# Side-chain changes in a nanobody directed at an actinomycete anti-sigma factor

The site on this anti-sigma factor from Actinomycetes posed a mixed chemical problem. One helical stretch was crowded with carboxylates, which are costly to bury without a polar partner, while exposed hydrophobic side chains lay beside them. A binder had to accommodate both on one face.

Target sequence: MGDPQATNGDLVELSVPASSAYLAVLRTTSAGLGARLGLTLDDIEDLRIAVDEACAMLLPIAQANAHLNCRFQLHDDALEVIVSVAAARTELPARDSFAWTVLSALAGEVYSSIDNGRVTITLRKNRG

Starting nanobody sequence: QVQLQESGGGLVQAGGSLRLSCAASGRIDRFISFGWYRQAPGKERELVATIFRGGRTAYADSVRGRFTIARDNAKNTVYLQMNSLNPEDTAVYYCNAGDWSGGESERPHYWGQGTQVTVSS

This is the structural model for those sequences.
Amino acid sequence: MGDPQATNGDLVELSVPASSAYLAVLRTTSAGLGARLGLTLDDIEDLRIAVDEACAMLLPIAQANAHLNCRFQLHDDALEVIVSVAAARTELPARDSFAWTVLSALAGEVYSSIDNGRVTITLRKNRG
Amino acid sequence: QVQLQESGGGLVQAGGSLRLSCAASGRIDRFISFGWYRQAPGKERELVATIFRGGRTAYADSVRGRFTIARDNAKNTVYLQMNSLNPEDTAVYYCNAGDWSGGESERPHYWGQGTQVTVSS
């Protein structure tokens, strides 16, 4: 049994101001890394939408002048997208809301966490 | 600007079927999502079904297996086939289309005016 982080998984990390003006950067990076992983065009589009939705959930709760930190962890058969922000409020939409329904439909595996005022949403898109 | 026009609502008996249509005034292949929400009296608006540009669909748990969403880009129309209707499906159904933000906008961006669906026992 191997540790997924012990060998050769590439990591790309971005920090952008927590503003809708910069979401296109995250969407474009997601598409480029999805293409590198060999996702289909439809899966890449789904990933872009999921990243956009995850960011849309974080922007309203972000502290003033906060940054969205996004870590893109490449695995052999998946792209993991980890978006976080220093939050002024740690309240996310209810897990049965349309936002979570959308994320689950598009990404498949979705997780969230709150730690020391930082809210994180993790998406894992598997190459089928 | 895009206008959305719903049709197909009405009164139906429990166990019956209806097909809703949502026609857009412009091209729908630009939208990243297209679908339906509903709002029953005294309740918040909730997702019913949506179809994404890539073809994946999302359904509320309460309608999964009974409702089917389909998209016809040539007609700029999205359909909702509603089978095995029950009184809990009674609501105003709204068509919705989401776009990429033009840098500033959040989704969803466009809503229809709604069509009433009433299911009697």
């Amino acid at each position: 049994m191997g540790d997924p982080q012990a060998t050769n998984g590439d990591l790309v990390e971005l920090s952008v101001p927590a503003s809708s003006a910069y979401l296109a950067v995250l969407r474009t990076t997601s598409a480029g890394l999805g293409a590198r992983l060999g996702l289909t065009l439809d899966d890449i589009e789904d990933l872009r939408i999921a990243v956009d939705e995850a960011c849309a959930m974080l922007l309203p709760i972000a502290q003033a002048n906060a940054h969205l930190n996004c870590r893109f962890q490449l695995h052999d058969d998946a792209l993991e997208v980890i978006v976080s922000v220093a939050a002024a409020r740690t309240e996310l939409p209810a897990r049965d809301s349309f936002a979570w329904t959308v994320l689950s439909a598009l990404a498949g595996e979705v997780y969230s966490s709150i730690d020391n005022g930082r809210v994180t949403i993790t998406l894992r898109k598997n190459r089928g | 600007q895009v206008q959305l026009q719903e049709s197909g609502g009405g009164l139906v008996q429990a166990g019956g079927s209806l097909r809703l249509s949502c026609a857009a005034s412009g091209r729908i292949d630009r939208f990243i999502s297209f679908g339906w929400y509903r709002q029953a009296p005294g309740k918040e608006r909730e997702l019913v079904a949506t179809i994404f540009r890539g073809g994946r669909t999302a359904y509320a748990d309460s309608v999964r297996g009974r409702f089917t969403i389909a998209r016809d880009n040539a007609k700029n129309t999205v359909y909702l086939q509603m089978n095995s209707l029950n009184p809990e499906d009674t609501a105003v159904y709204y068509c919705n289309a989401g776009d990429w933000s033009g840098g500033e906008s959040e989704r969803p961006h466009y809503w229809g005016q709604g069509t009433q669906v009433t299911v009697s026992s």

Both chains were numbered sequentially, without an antibody numbering scheme. All structures and outcomes here were modelled, and remain plausible predictions without experimental confirmation.

In the starting complex, the nanobody's Arg53, Arg56 and Arg107 paired with the target's acids. Its Phe52 and Trp100 flanked target Ile49, and its framework Tyr37 and Leu47 rested on target Phe98. Each variant was made from, and compared with, the parent sequence, meaning the best design at that point.

## G54Y

G54Y, in CDR2, was predicted to weaken binding. The glycine had only grazed the target's Asp42, Glu45 and Asp46, and with tyrosine the complex could not be modelled reliably. An aromatic ring may have been too bulky so close to this acidic helix.

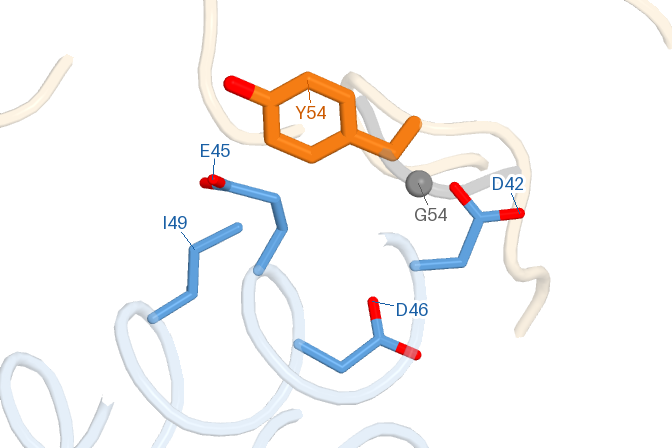
G54Y is shown near target Asp42, Glu45, Asp46 and Ile49, with the old side chain gray, the new one orange and target residues blue. Only one of the repeated predictions is pictured each time, with dashes for its possible hydrogen bonds; only those that persist from model to model count as bonds in the text.

## R56H and W100V

The variant combining R56H in CDR2 with W100V in CDR3 scored far below the parent sequence. Arg56 had formed salt bridges with target Asp43 and Asp46, while Trp100 had lain against target Arg27, Arg48, Ile49 and Asp52. No dependable binding geometry emerged. Histidine is shorter than arginine and mostly neutral, and valine offers little of an indole's surface, so either loss could have mattered.

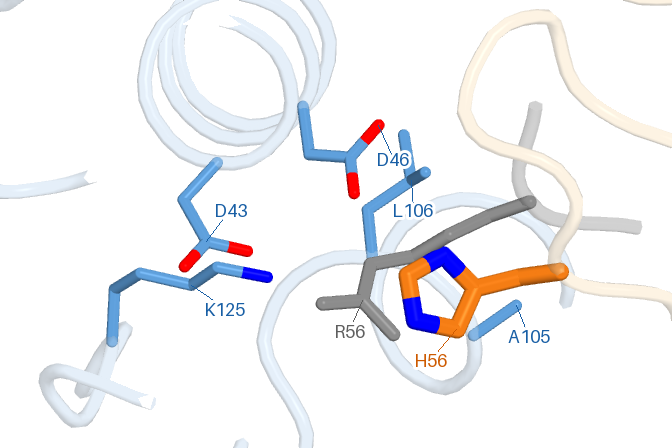
R56H is shown with target Asp43, Asp46, Ala105, Leu106 and Lys125.

## F52Y and W100R

Predicted affinity fell sharply with F52Y in CDR2 and W100R in CDR3, and the nanobody's placement became uncertain. Phe52 had covered the target's Ile49, Val102 and Leu106. Tyrosine brought a hydroxyl toward that nonpolar patch, while arginine at 100 may have been repelled by target Arg27 and Arg48. The two effects could not be separated.

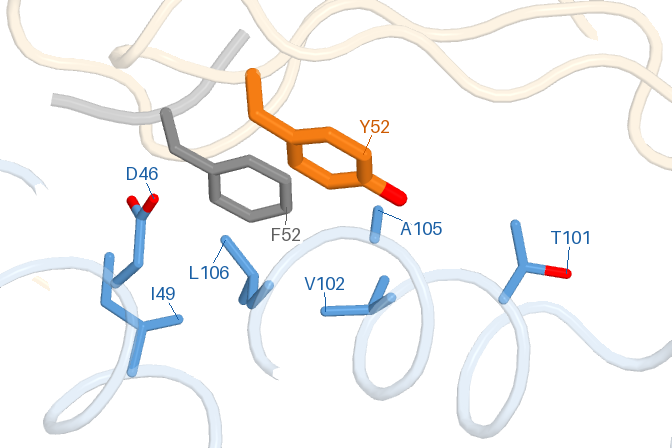
F52Y is shown among target Asp46, Ile49, Thr101, Val102, Ala105 and Leu106.

## F52D and G103D

Together, F52D and the CDR3 change G103D were predicted to diminish binding greatly. No credible arrangement of the complex was found. Aspartate at 52 put a charge where a ring had covered hydrophobic residues. Gly103 had hydrogen-bonded through its backbone to target Ser20, and a side chain there may have disturbed the loop.

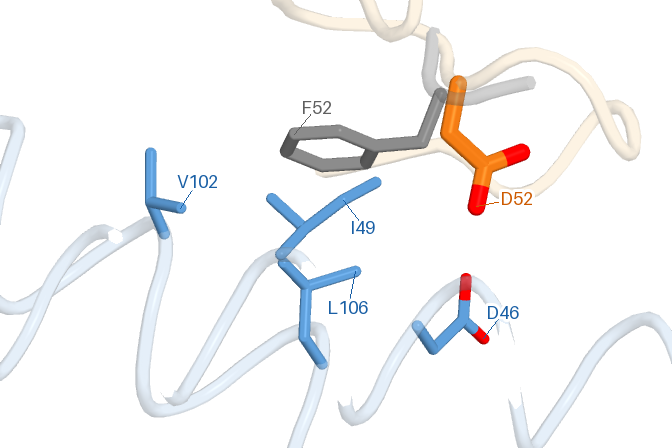
F52D is shown near target Asp46, Ile49, Val102 and Leu106, with the variant laid onto the earlier pose.

## G54L and R56M

With G54L and R56M, both in CDR2, the variant scored far below the parent sequence and had no well-defined position on the target. Methionine kept much of arginine's length but could not form its salt bridges to target Asp43 and Asp46. Leucine added nonpolar bulk beside the same acidic stretch, and either change may have contributed.

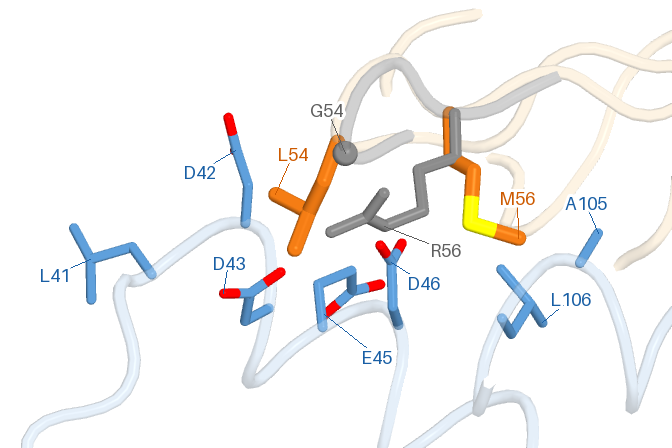
R56M and G54L are shown near target Asp42, Asp43, Glu45 and Asp46, with the variant laid onto the earlier pose.

## Y59R

Y59R, at the end of CDR2, left predicted affinity essentially unchanged. Tyr59 had only brushed target Thr101, and the arginine found no consistent partner. The nanobody shifted, bringing its Arg53 near the like-charged target Arg48 and taking its Trp100 off target Asp52. The change was not retained.

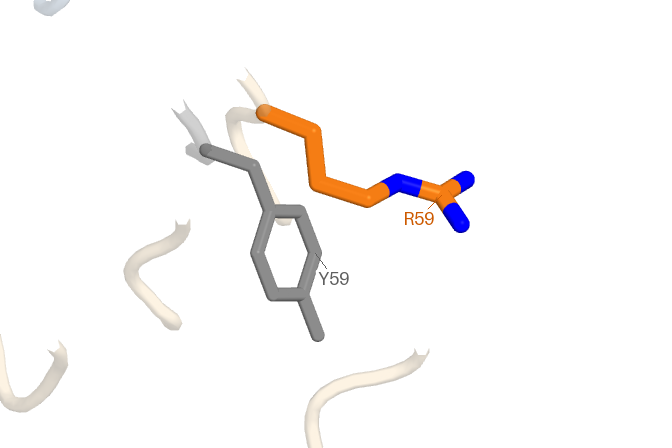
Y59R is shown with no target residue close enough to be drawn.

## G54A and Y59R

G54A combined with Y59R was predicted to strengthen binding. Ala54 packed against target Asp42 and Glu45, which glycine had scarcely reached, while Arg59 remained at the margin near target Thr101. Since Y59R alone had been neutral, alanine probably supplied the gain, its methyl group fitting a space that seemed too small for tyrosine. Both changes entered the parent sequence.

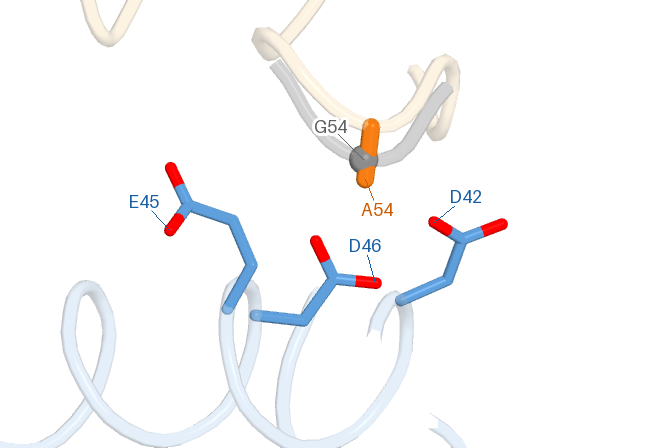
G54A is shown against target Asp42, Glu45 and Asp46.

## F52M and A58S

The CDR2 pair F52M and A58S lowered predicted affinity steeply, leaving the binding mode unresolved. Methionine is hydrophobic, but may not have matched the flat ring of Phe52 over target Ile49, Val102 and Leu106. Serine added a hydroxyl where Ala58 had lightly touched the target's Thr101, Val102 and Ala105, another largely nonpolar surface.

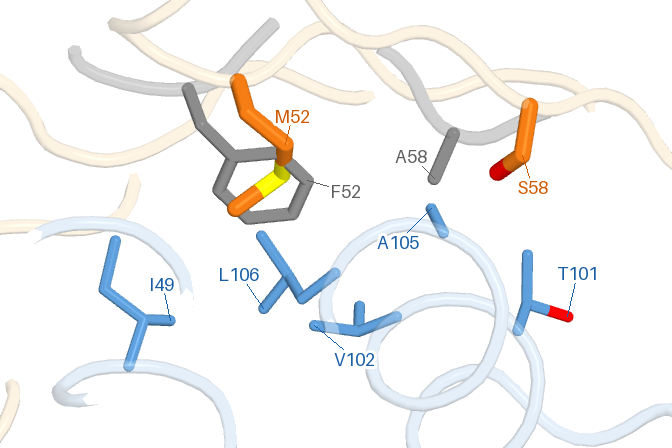
F52M and A58S are shown with target Ile49, Thr101, Val102, Ala105 and Leu106.

## S101P and S105G

Two CDR3 changes, S101P and S105G, were together predicted to boost binding. Their own contacts did not explain this: position 101 still lacked a steady partner, and 105 still only skimmed target Ser20. Elsewhere, nanobody Glu104 settled on target Ala21 and Arg53 on target Glu45, while Ala54 left target Glu45 and Arg56 left target Leu106.

Proline restricts the backbone and glycine permits unusual turns, so the pair may have favored a better loop shape. Both were carried forward.

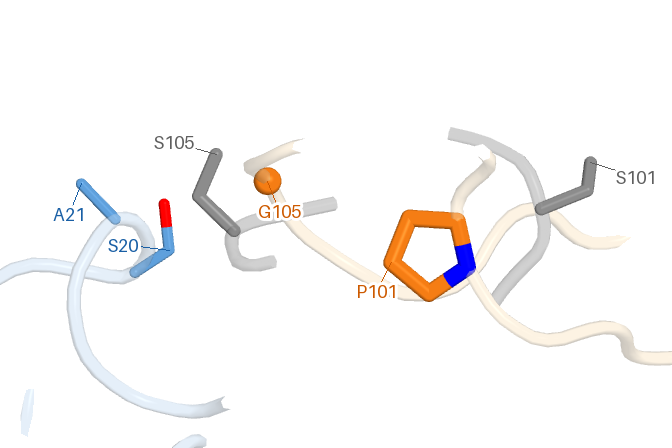
S105G and S101P are shown with target Ser20 and Ala21.

## T57L and E106T

The variant carrying T57L in CDR2 and E106T in CDR3 scored about level with the parent sequence. Like the residues they replaced, Leu57 and Thr106 made only glancing contact, with target Ala105 and Ser20 respectively. Nanobody Arg56 regained its packing on target Leu106 without evident benefit, and neither change was kept.

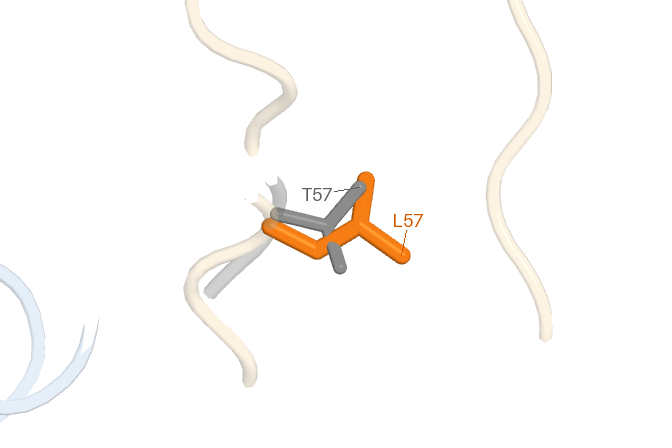
T57L is shown with no target residue near enough to be drawn.

## R56Y and W100I

R56Y with W100I was predicted to weaken binding severely, and the model gave no trustworthy complex. Tyrosine could not replace the positive charge facing target Asp43 and Asp46. Isoleucine kept position 100 hydrophobic but was probably too small to span the target's Arg27, Arg48, Ile49 and Asp52. The penalty could not be assigned to either change.

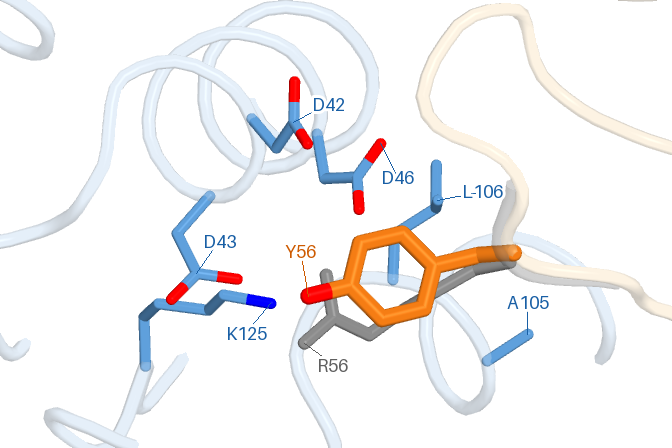
R56Y is shown near target Asp42, Asp43, Asp46, Leu106 and Lys125, with the variant laid onto the earlier pose.

## E106D

Predicted affinity fell with E106D in CDR3. The shorter acid lost glutamate's faint contact with target Ser20, and packing also lapsed between nanobody Phe52 and target Ile49, Arg53 and target Glu45, and Glu104 and target Ala21. Because threonine had been tolerated here alongside T57L, aspartate may have altered the loop's conformation, with length alone an unlikely explanation.

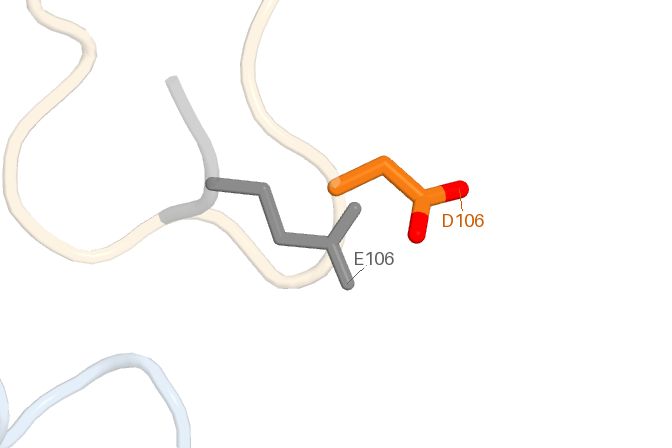
E106D is shown with no target residue within drawing range.

## A58K and E104D

A58K in CDR2 and E104D in CDR3 yielded a variant that scored below the parent sequence. Lys58 lay on target Thr101 and Ala105, whereas alanine had by then packed on Val102. Asp104 gave up glutamate's contact with target Ala21 and merely grazed Ser20.

The nanobody moved, and despite some new contacts, its Leu47, Phe52 and Trp100 came away from target Phe98, Ile49 and Arg48, respectively. The long lysine may have displaced it, although neither change was tested alone.

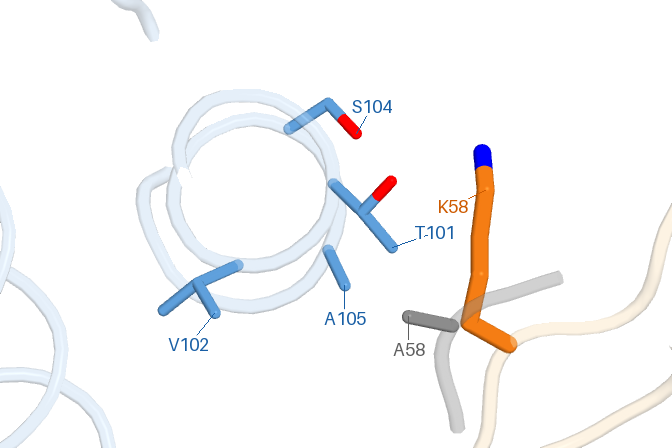
A58K is shown with target Thr101, Val102, Ser104 and Ala105.

## A54P and E106D

Pairing A54P with E106D was predicted to diminish binding drastically. Pro54 lost alanine's packing on target Asp42, and Asp106 again had no stable partner. Nanobody Arg53 switched from target Glu45 to Asp42 and Asp46, while Arg56 lost its salt bridge to target Asp43. The drop exceeded that of E106D alone, suggesting that proline distorted the CDR2 turn carrying these arginines.

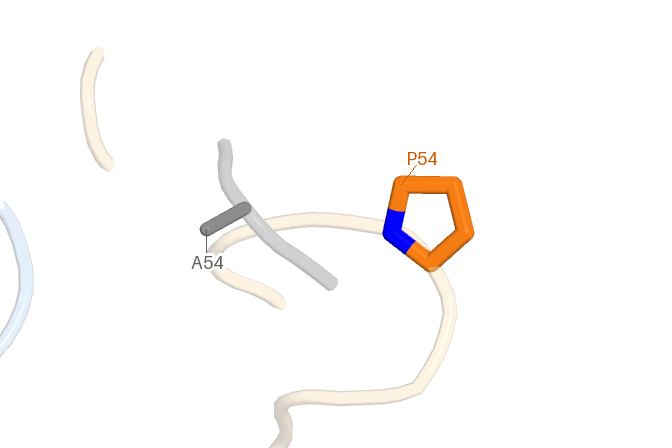
A54P is shown with the old binder laid onto the new pose and no target residue close enough to be drawn.

## F52Y and R107Y

Predicted affinity dropped far below that of the parent sequence with F52Y and the CDR3 change R107Y. Tyr52 kept target Ile49 and Leu106 but lost Val102. Tyr107 packed on target Ile49 and Asp52, but forfeited arginine's salt bridges to Asp52 and Glu53. Nanobody Trp100 and Glu104 also lost their packing on target Asp52 and Ala21, respectively. New aromatic contact apparently did not offset these combined losses.

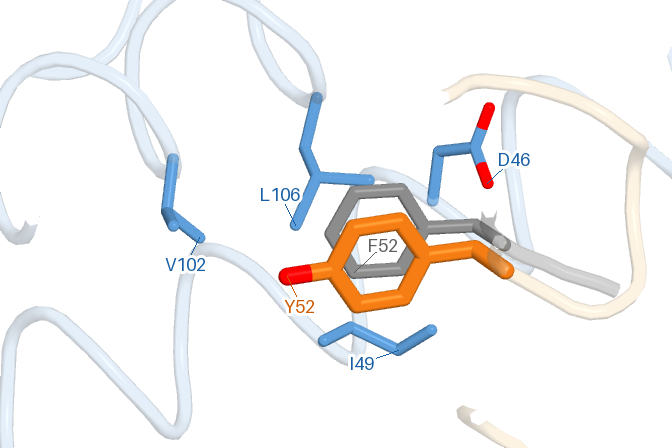
F52Y is shown with target Asp46, Ile49, Val102 and Leu106.

## S33E

S33E, in CDR1, was predicted to strengthen binding. Serine had made no lasting contact, and the glutamate sat near the like-charged target Glu53, which did not explain the gain. The benefit may have been indirect, since nanobody Thr50 and Ala60 now packed on target Phe98. Meanwhile, nanobody Asp61 approached target Asp96, and Trp100 lost its packing on target Asp52. The change was retained.

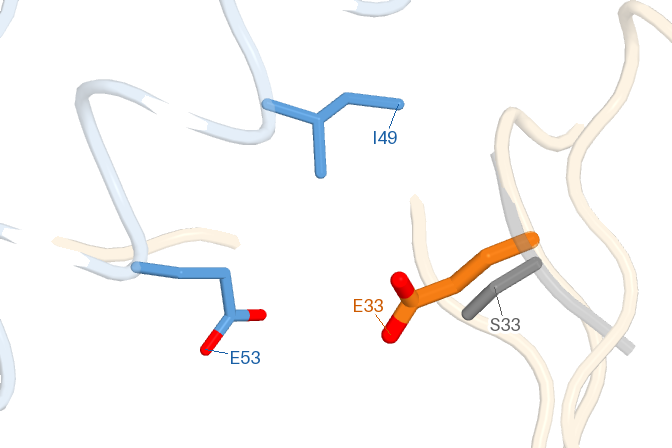
S33E is shown with target Ile49 and Glu53.

## The final design and what the site favored

The best design carried S33E, G54A, Y59R, S101P and S105G. It scored far above the starting nanobody in predicted binding, and its interface was modelled with confidence.

Final sequence: QVQLQESGGGLVQAGGSLRLSCAASGRIDRFIEFGWYRQAPGKERELVATIFRAGRTARADSVRGRFTIARDNAKNTVYLQMNSLNPEDTAVYYCNAGDWPGGEGERPHYWGQGTQVTVSS

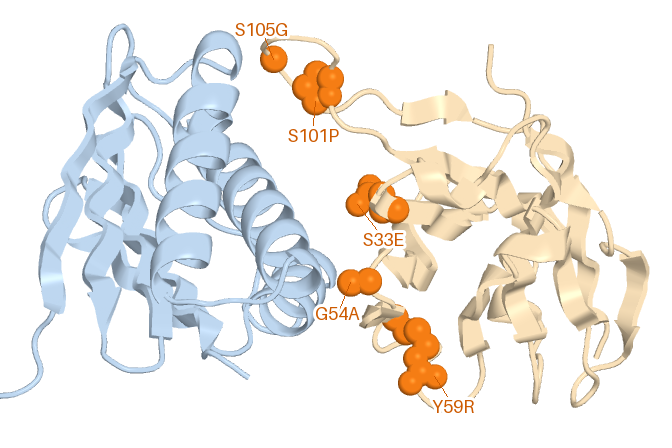
The final complex is shown with the target pale blue, the nanobody pale orange and the side chains that differ from the start as orange spheres.

The predictions favored positive charges facing the target's acidic helix: nanobody Arg53 at Glu45, Arg56 at Asp43 and Asp46, and Arg107 at Asp52 and Glu53. They also favored large aromatics beside target Ile49, with Phe52 extending to target Val102 and Leu106, and Trp100 to target Arg27 and Arg48. Every variant replacing Phe52, Arg56, Trp100 or Arg107 scored far lower, although each carried a second change.

Around this core, the models preferred small side chains, with Ala54 against target Asp42 and Ala58 against target Phe98, Thr101 and Val102. Nanobody Leu47, Thr50 and Ala60 completed the cover over Phe98. In CDR3, the favored Pro101 and Gly105 pair ended with proline on target Arg27 and the glycine backbone hydrogen-bonded to target Ser20 and Arg27. Glutamate was preferred to serine at nanobody position 33, despite the neighboring acid.

The predictions argued against bulk or proline at nanobody position 54 and aspartate at 106. With less certainty about individual changes, they also disfavored polar groups at 52 and 58, shrinking Trp100, and removing the positive charges that met the target's carboxylates.